Substitutions in a minibinder against Mini-ribonuclease 3

The binder covered a mostly helical surface of Mini-ribonuclease 3 from Clostridia, where leucine, isoleucine and proline side chains lie beside a loop and several charged residues. All structures and binding outcomes described here were computed, and none was measured.

Target sequence: MERFPEKYGYSLASLSESKVRELPALNLAYIGDTVYDLYIRSFLVKNNMGTVERLHRLASGAVNARAQSKAAQILSPLFTERESEIFRNGKNAKSIPPKNMSREDYSRATGLEAVIGYLYLTGDADRAAELFRIIIDHFFGGD

Starting binder, 85 residues: DRERKRKRMKELLKEFRKEAEKLLELLDEKSREEGKKWVKRFEDHYSDVINNDDDDFDFDPKILKIQMRALLEMLEKKVKKAKQQ

Predicted complex (target, then binder):
């Protein structure tokens, strides 16, 4: 019988709401960046959207900061009160955007990533799936 | 063109309000209060956009429809959960 470490940081067990509230907004965005990417790439693979070369192209178009900024604009009016608070904290977190990127785009992307990171760390997979369905519909749904 | 977009947006929001109110009435009191907050934040967002004569007004009816559908679906899920109890 294999045993998983119970106190290691590599455990994927969720954190309590109070523990996650202690994390800086940029730390939430840090993990949220990866979670966002994972959801997009998972969707593309599960739906057999093409060769790995095409999957990379499609993913790049949906995970860059400008794309995340548009996703944030679509999602922010749909956030719960708690999610709106986290989004604002991520947008207002002090960081320096890349030189050729709009401060507004970067801030929105960071805010969205903070919300995604929060949902991941608290284990709210159902809510994350709701938000990602909307994101995916925007980038890959219809037309 | 701007005036037609503003008029169309107002019409869509009125339709959304009617549908949202029907779903809210089917919820228990706690869920109704939460749903009302969602609807209010959504409407306030667009009220600010409509009433702001800023040249940055960038309204896309497709995006509004996506958001309306998503919020109504969230309310519908709450109604289904309430009926199962």
């Amino acid at each position: 019988m294999e045993r998983f470490p119970e106190k290691y940081g590599y455990s994927l067990a969720s954190l309590s709401e109070s523990k996650v509230r202690e994390l800086p907004a940029l730390n939430l965005a840090y993990i949220g960046d990866t979670v966002y990417d994972l959801y997009i790439r998972s969707f593309l693979v599960k739906n057999n959207m093409g060769t790995v070369e095409r999957l990379h192209r499609l993913a790049s178009g949906a995970v860059n900061a400008r794309a995340q900024s548009k996703a944030a604009q679509i999602l922010s009016p749909l956030f719960t009160e708690r999610e709106s608070e986290i989004f604002r904290n991520g947008k207002n977190a002090k960081s320096i955007p890349p030189k050729n990127m709009s401060r507004e785009d970067y801030s929105r992307a960071t805010g969205l990533e903070a919300v995604i990171g929060y949902l991941y760390l608290t284990g709210d997979a159902d809510r994350a799936a709701e938000l990602f369905r909307i994101i995916i519909d925007h980038f890959f749904g219809g037309d | 063109d701007r005036e037609r977009k503003r008029k169309r947006m107002k019409e869509l929001l009125k339709e959304f309000r009617k549908e949202a109110e029907k779903l809210l009435e089917l919820l228990d009191e706690k869920s109704r209060e939460e749903g009302k907050k969602w609807v209010k934040r959504f409407e306030d967002h667009y009220s600010d956009v409509i009433n702001n004569d800023d040249d940055d007004f960038d309204f896309d009816p497709k995006i509004l429809k996506i958001q309306m559908r998503a919020l109504l679906e969230m309310l519908e899920k709450k109604v289904k959960k309430a009926k199962q109890q």

At the start, the binder's second helix lay along target residues Pro77 to Glu81. Its third helix reached target Ile74, Leu78 and Ile134 and formed salt bridges with Glu130 and Arg133. Each variant was made from and compared with the template, meaning the best design so far. Substitutions always refer to the binder, and target residues are identified as such.

1. Phe42Ile/Gln67Arg was expected to reduce affinity. In the template, Phe42 on the second helix rested against target Pro77 and Leu78. Gln67 on the third helix hydrogen-bonded to the backbone of target Ile74 and lay against that residue and Leu78. The variant could not be placed reliably. A branched isoleucine or a long, charged arginine may have fitted this nonpolar patch poorly, but their effects could not be separated.

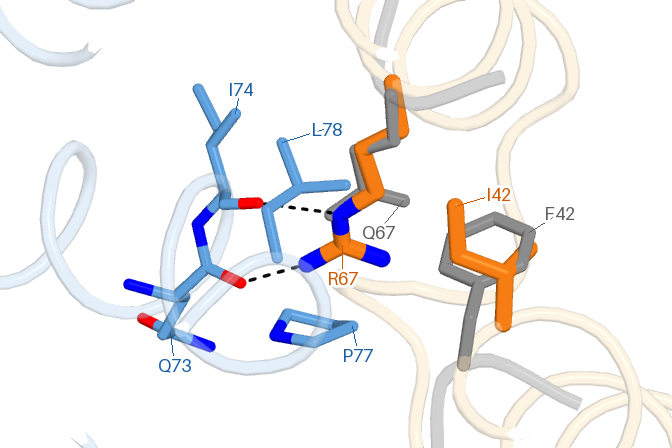
Phe42Ile and Gln67Arg beside target Ile74, Pro77 and Leu78, with old side chains in gray, new ones in orange and target residues in blue. In every panel, a dashed line is a polar contact in that particular model; the text goes by what most predictions agree on, which may be fewer bonds.

2. Ile66Met/Leu71Gln/Met74Ala gave a large predicted loss, and the binding position became uncertain. On the third helix, Leu71 had covered target Leu78, while Ile66 and Met74 only grazed target Ile134, with Met74 also near Arg127 and Glu130. Putting a polar amide against a leucine was a plausible cause, although the other two substitutions may have contributed.

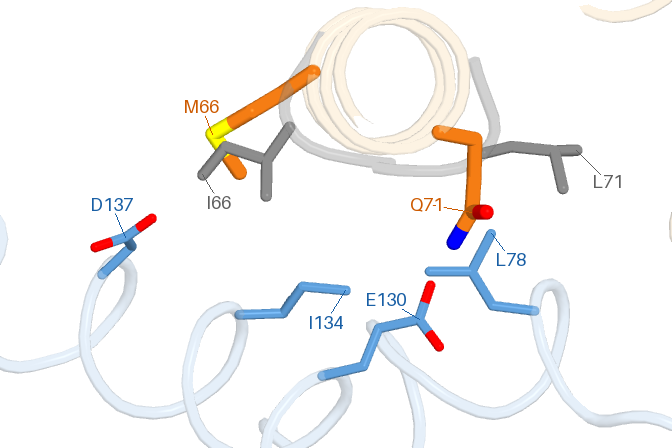
Leu71Gln and Ile66Met with target Leu78, Glu130, Ile134 and Asp137.

3. With Gln67Glu/Ala70Arg/Met74Asp, the modelled interaction got much weaker, and no dependable arrangement of the complex emerged. Glutamate has the shape of glutamine but cannot normally donate a hydrogen bond to a backbone carbonyl. Arginine added bulk where the small Ala70 had met target Ile134, and aspartate brought negative charge to a position near target Glu130. Any of these could have been responsible.

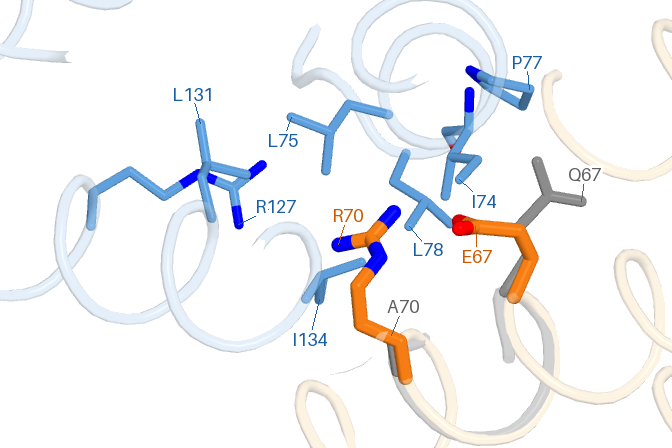
Gln67Glu and Ala70Arg, overlaid on the template's pose, with target Ile74, Leu78 and Ile134.

4. Arg41Leu/Phe42Arg was predicted to be highly damaging. Arg41 had hydrogen-bonded to the backbone of target Phe79 and lain along Thr80 and Glu81, and a leucine side chain cannot make such a bond. Next to it, a charged group replaced the ring that had covered target Pro77 and Leu78. The variant's placement was unreliable, so these mismatches remained possible explanations only.

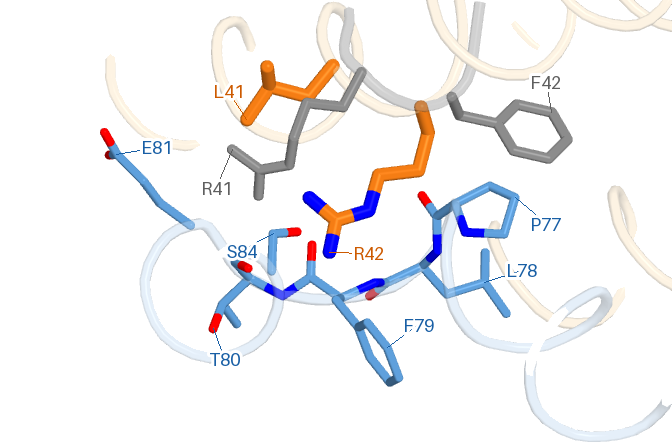
Arg41Leu and Phe42Arg, superimposed on the template's pose, with target Pro77, Leu78, Phe79 and Thr80.

5. Trp38Arg/Asp58Met was expected to enhance affinity and became the template. Trp38 on the second helix had leaned on target Thr80, whereas arginine hydrogen-bonded to the backbone of target Leu78, despite the like charge of target Arg127 nearby. In the binder's loop, Asp58 had made no lasting contact, but methionine settled against target Gln73 and Ile74. Its neighbour Phe57 also gained contact with both and with target Lys70. This added nonpolar coverage may have outweighed the contacts lost between Arg41 and target Glu81 and between Phe42 and target Pro77.

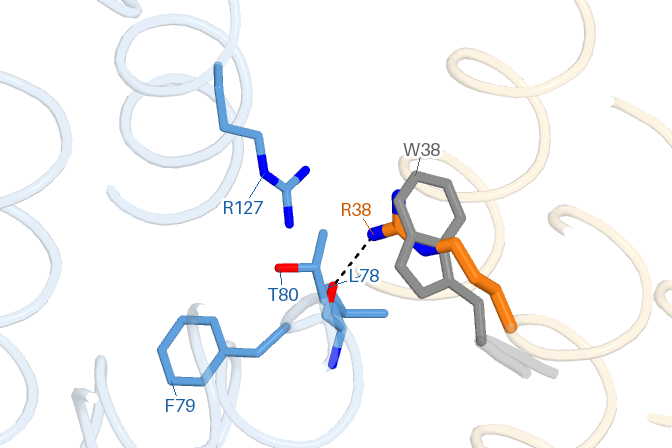
Trp38Arg with target Leu78, Thr80 and Arg127.

6. Met58Leu/Glu73Lys was predicted to be neutral, and the template was kept. Leucine still touched target Gln73 but no longer reached Ile74. On the third helix, lysine replaced the salt bridge between Glu73 and target Arg133 with a pairing of like charges, and binder Ile66 lost contact with target Asp137. Tolerance of a charge reversal suggested that this bridge contributed little, as is common for ion pairs exposed to water.

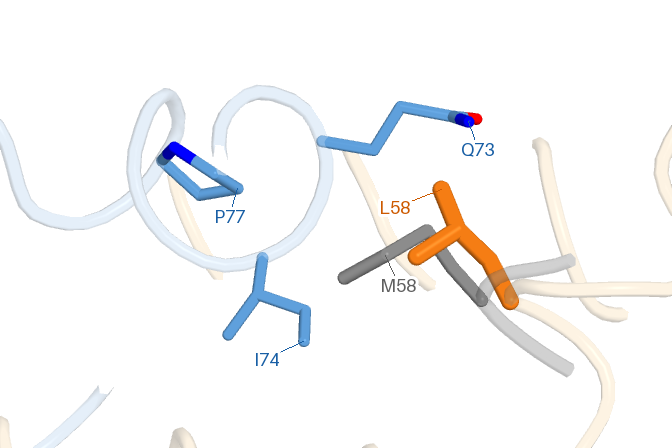
Met58Leu with target Gln73, Ile74 and Pro77.

7. Phe42Leu/Ala70Gly brought a predicted gain and was carried forward. Leucine preserved the nonpolar contact with target Leu78 using a smaller side chain. Glycine only brushed target Ile134, where alanine had sat against it, and binder Met58 lost contact with target Ile74. The contacts did not explain the improvement, though smaller residues may have let the helices seat more comfortably.

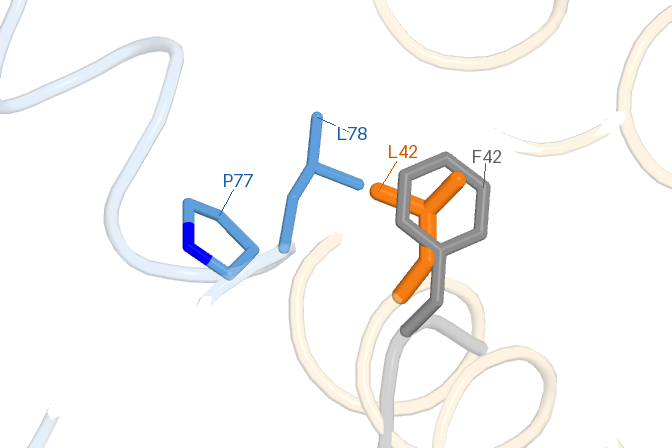
Phe42Leu with target Pro77 and Leu78.

8. Arg41Gly/Glu73Trp left predicted affinity about the same and was not adopted. Glycine gave up arginine's contact with target Pro77 and its hydrogen bond to the Phe79 backbone, and binder Leu42 came away from target Leu78. Tryptophan lay against target Arg133 in place of the salt bridge. Aromatic rings often pair well with arginine, so this may have offset the losses, or the lost contacts may have mattered little.

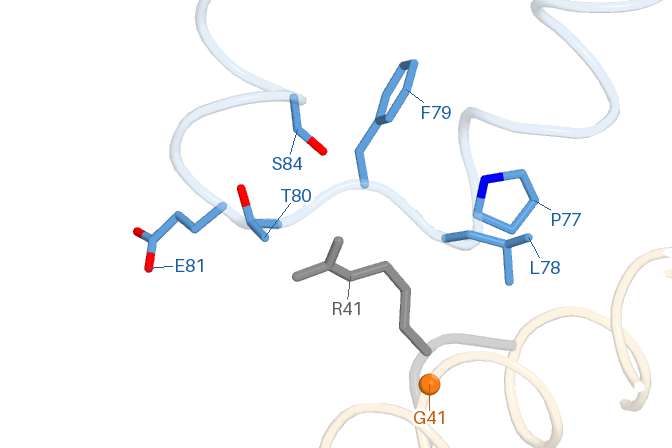
Arg41Gly with target Pro77, Phe79 and Thr80.

9. The modelled interaction got stronger with Arg41Lys/Met68Ile/Met74Ile, which became the template. Lysine kept the contacts with target Pro77 and the Phe79 backbone and added hydrogen bonds to target Ser84 and the Ser76 backbone. Its compact amino group appeared well suited to this cluster of oxygen atoms. Binder Ile74 sat against target Glu130, which methionine had only skimmed, while the salt bridge from binder Lys77 to Glu130 disappeared. Position 68, on the third helix, made no consistent contact either way. No substitution could be credited alone.

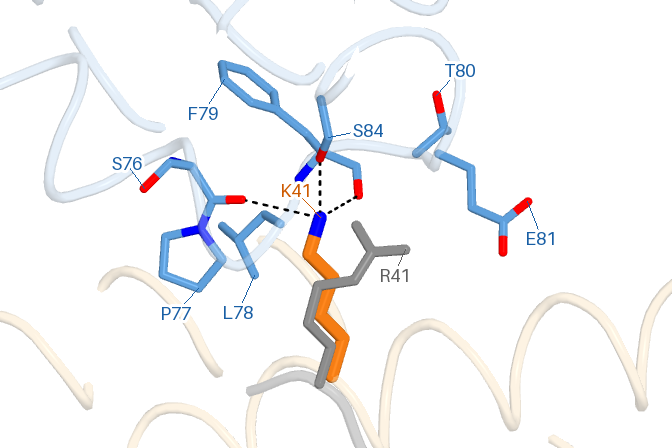
Arg41Lys with target Ser76, Pro77, Phe79 and Ser84.

10. Glu11Ala/Lys65Arg was predicted to be tolerated, without a gain, so the template stayed. Position 11 on the first helix and position 65 on the third had no persistent contact with the target before or after, which was consistent with the outcome.

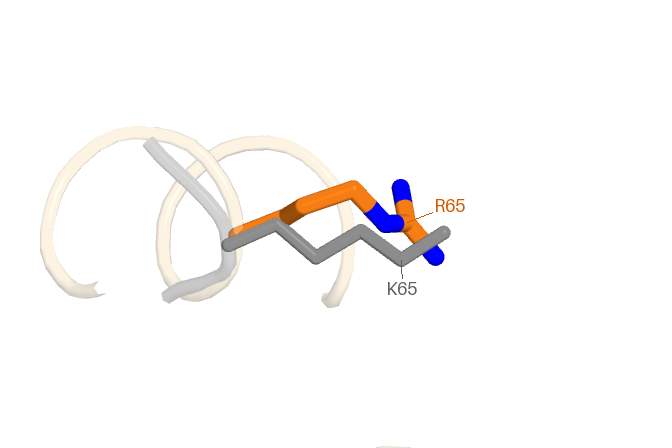
Lys65Arg, with no target residue close enough to be drawn.

11. Glu34Ser/Lys41Leu/Ile74Leu was expected to reduce affinity sharply. Leu41 still touched target Pro77 but lost lysine's hydrogen bonds, and binder Leu42 lost contact with target Leu78. Leu74 kept the contact with target Glu130, and position 34 on the second helix stayed clear of the target. Since glycine had been tolerated at 41 in variant 8, missing hydrogen bonds were an incomplete explanation. A bulky nonpolar group beside the target's polar atoms may have been worse than an empty space.

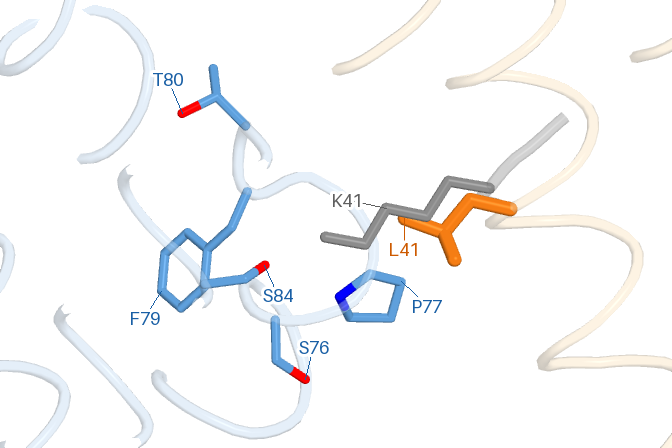
Lys41Leu with target Ser76, Pro77, Phe79 and Ser84.

12. For Phe57Glu/Glu73Ala, the prediction was essentially unchanged, and neither substitution was retained. The Phe57 ring had spread across target Lys70, Gln73, Ile74 and His138, whereas glutamate only grazed Lys70 and Gln73. Alanine gave up the salt bridge and scarcely reached target Arg133, again suggesting that position 73 was permissive. The contacts did not explain why losing the ring cost so little.

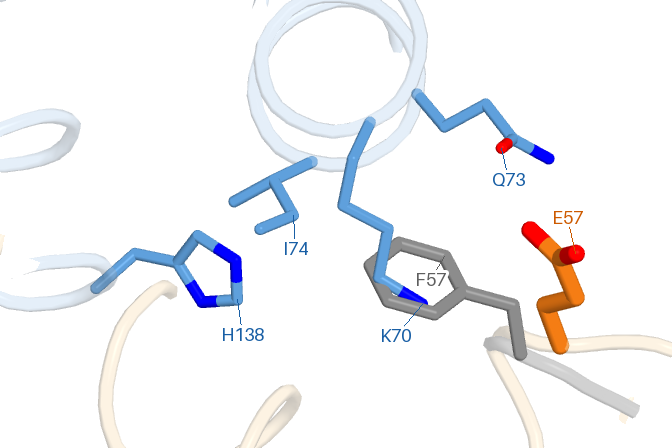
Phe57Glu with target Lys70, Gln73, Ile74 and His138.

13. Ile66Thr/Lys77Arg was predicted to be neutral and was set aside. Threonine, branched like isoleucine, maintained the contacts with target Asp137 and His138. On the third helix, Lys77 had only brushed target Asp126, while arginine lay against target Arg133. Two arginines can stack despite their shared charge, so added contact and repulsion may have roughly cancelled.

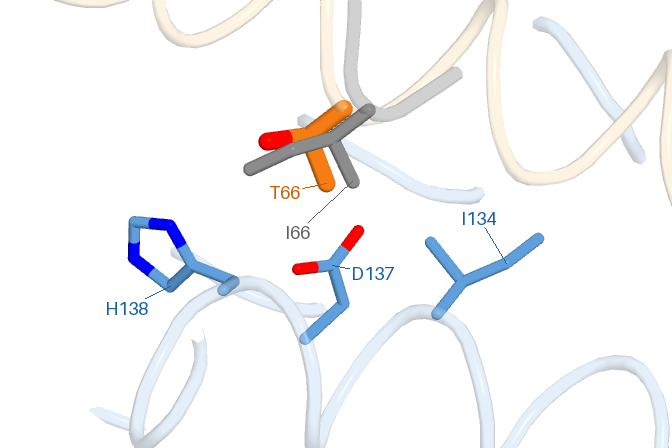
Ile66Thr with target Ile134, Asp137 and His138.

14. Glu21Asp/Lys41Asn produced no clear predicted gain or loss, leaving the template in place. Position 21 on the first helix remained away from the interface. The shorter asparagine lost lysine's hydrogen bonds and made only glancing contact with target Pro77 and Phe79. Those bonds therefore seemed dispensable, and a small polar residue appeared acceptable here.

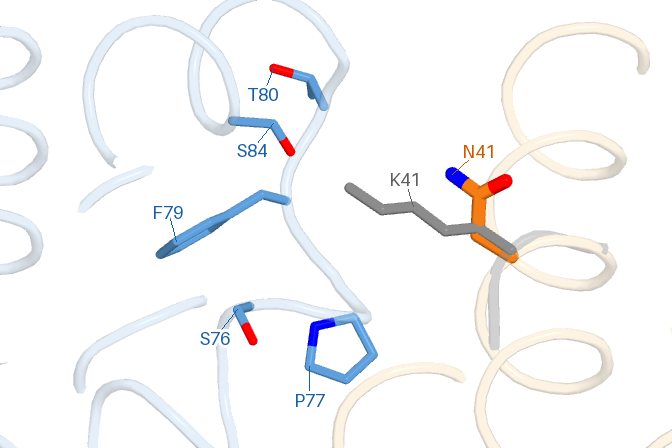
Lys41Asn with target Ser76, Pro77, Phe79 and Ser84.

15. A large predicted loss followed Leu42Arg/Gln67Ala/Arg69Gln, and the binder could no longer be positioned with confidence. Arginine put a charge where Leu42 had met target Leu78. Alanine could neither reproduce the hydrogen bond from Gln67 to the target Ile74 backbone nor fill the same space. Glutamine removed the charge with which Arg69, on the third helix, had formed a salt bridge to target Asp137. Each was a plausible contributor.

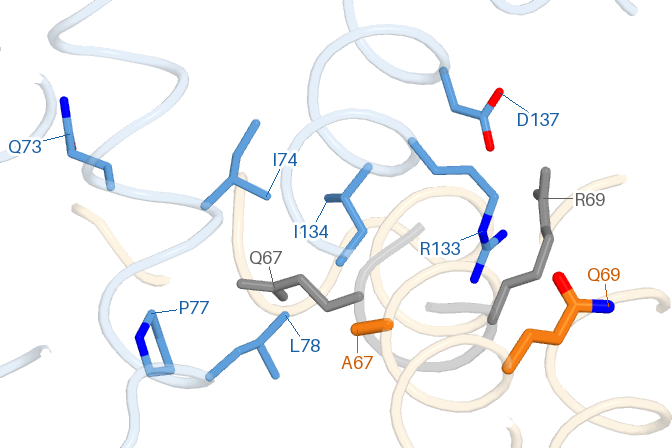
Gln67Ala and Arg69Gln with target Ile74, Leu78 and Asp137.

16. Ile66Ser/Arg69Asn was predicted to be strongly deleterious. Serine hydrogen-bonded to target Asp137 but lost the close packing of isoleucine against that residue and His138. Asparagine made no stable contact, so the salt bridge to Asp137 was gone. Together with the tolerance of threonine in variant 13, this suggested a need for some bulk at 66, a positive charge at 69, or both.

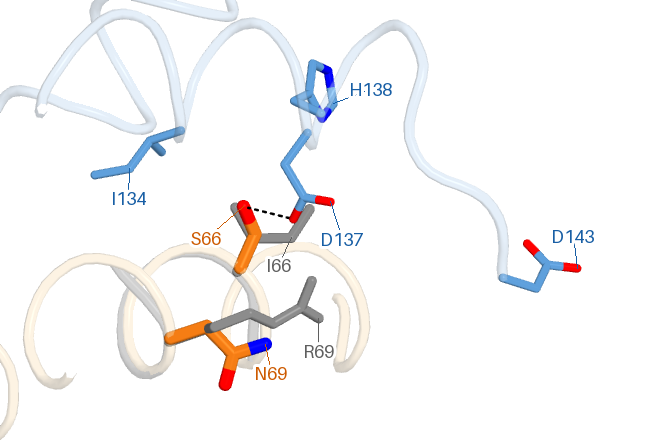
Ile66Ser and Arg69Asn with target Ile134, Asp137 and His138.

The best design was variant 9, which carried Trp38Arg/Arg41Lys/Phe42Leu/Asp58Met/Met68Ile/Ala70Gly/Met74Ile. Its interface was modelled with confidence, and it was predicted to bind far better than the starting design.

Final sequence: DRERKRKRMKELLKEFRKEAEKLLELLDEKSREEGKKRVKKLEDHYSDVINNDDDDFMFDPKILKIQIRGLLEILEKKVKKAKQQ

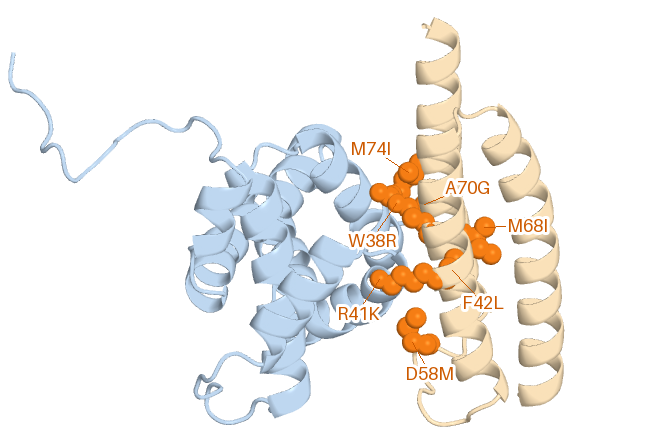
The final complex, with the target in pale blue, the binder in pale orange and side chains that differ from the start as orange spheres.

The predictions favored covering target Ile74, Pro77 and Leu78 with uncharged side chains: leucine at binder positions 42 and 71, His45 against the proline, and Gln67 with its hydrogen bond to the target backbone. They also favored Arg69 opposite target Asp137, a branched residue at 66, a very small one at 70 and isoleucine at 74. Lysine at 41 suited the oxygen atoms around the target loop, although asparagine was tolerated. Arg38 and a nonpolar residue at 58 were favored as a pair, while positions 57 and 73 accepted very different side chains.

Because substitutions came in groups, the warnings are inferences. The predictions argued against arginine at 42 or 70, leucine at 41, a polar residue at 71, and replacing Gln67 or Arg69.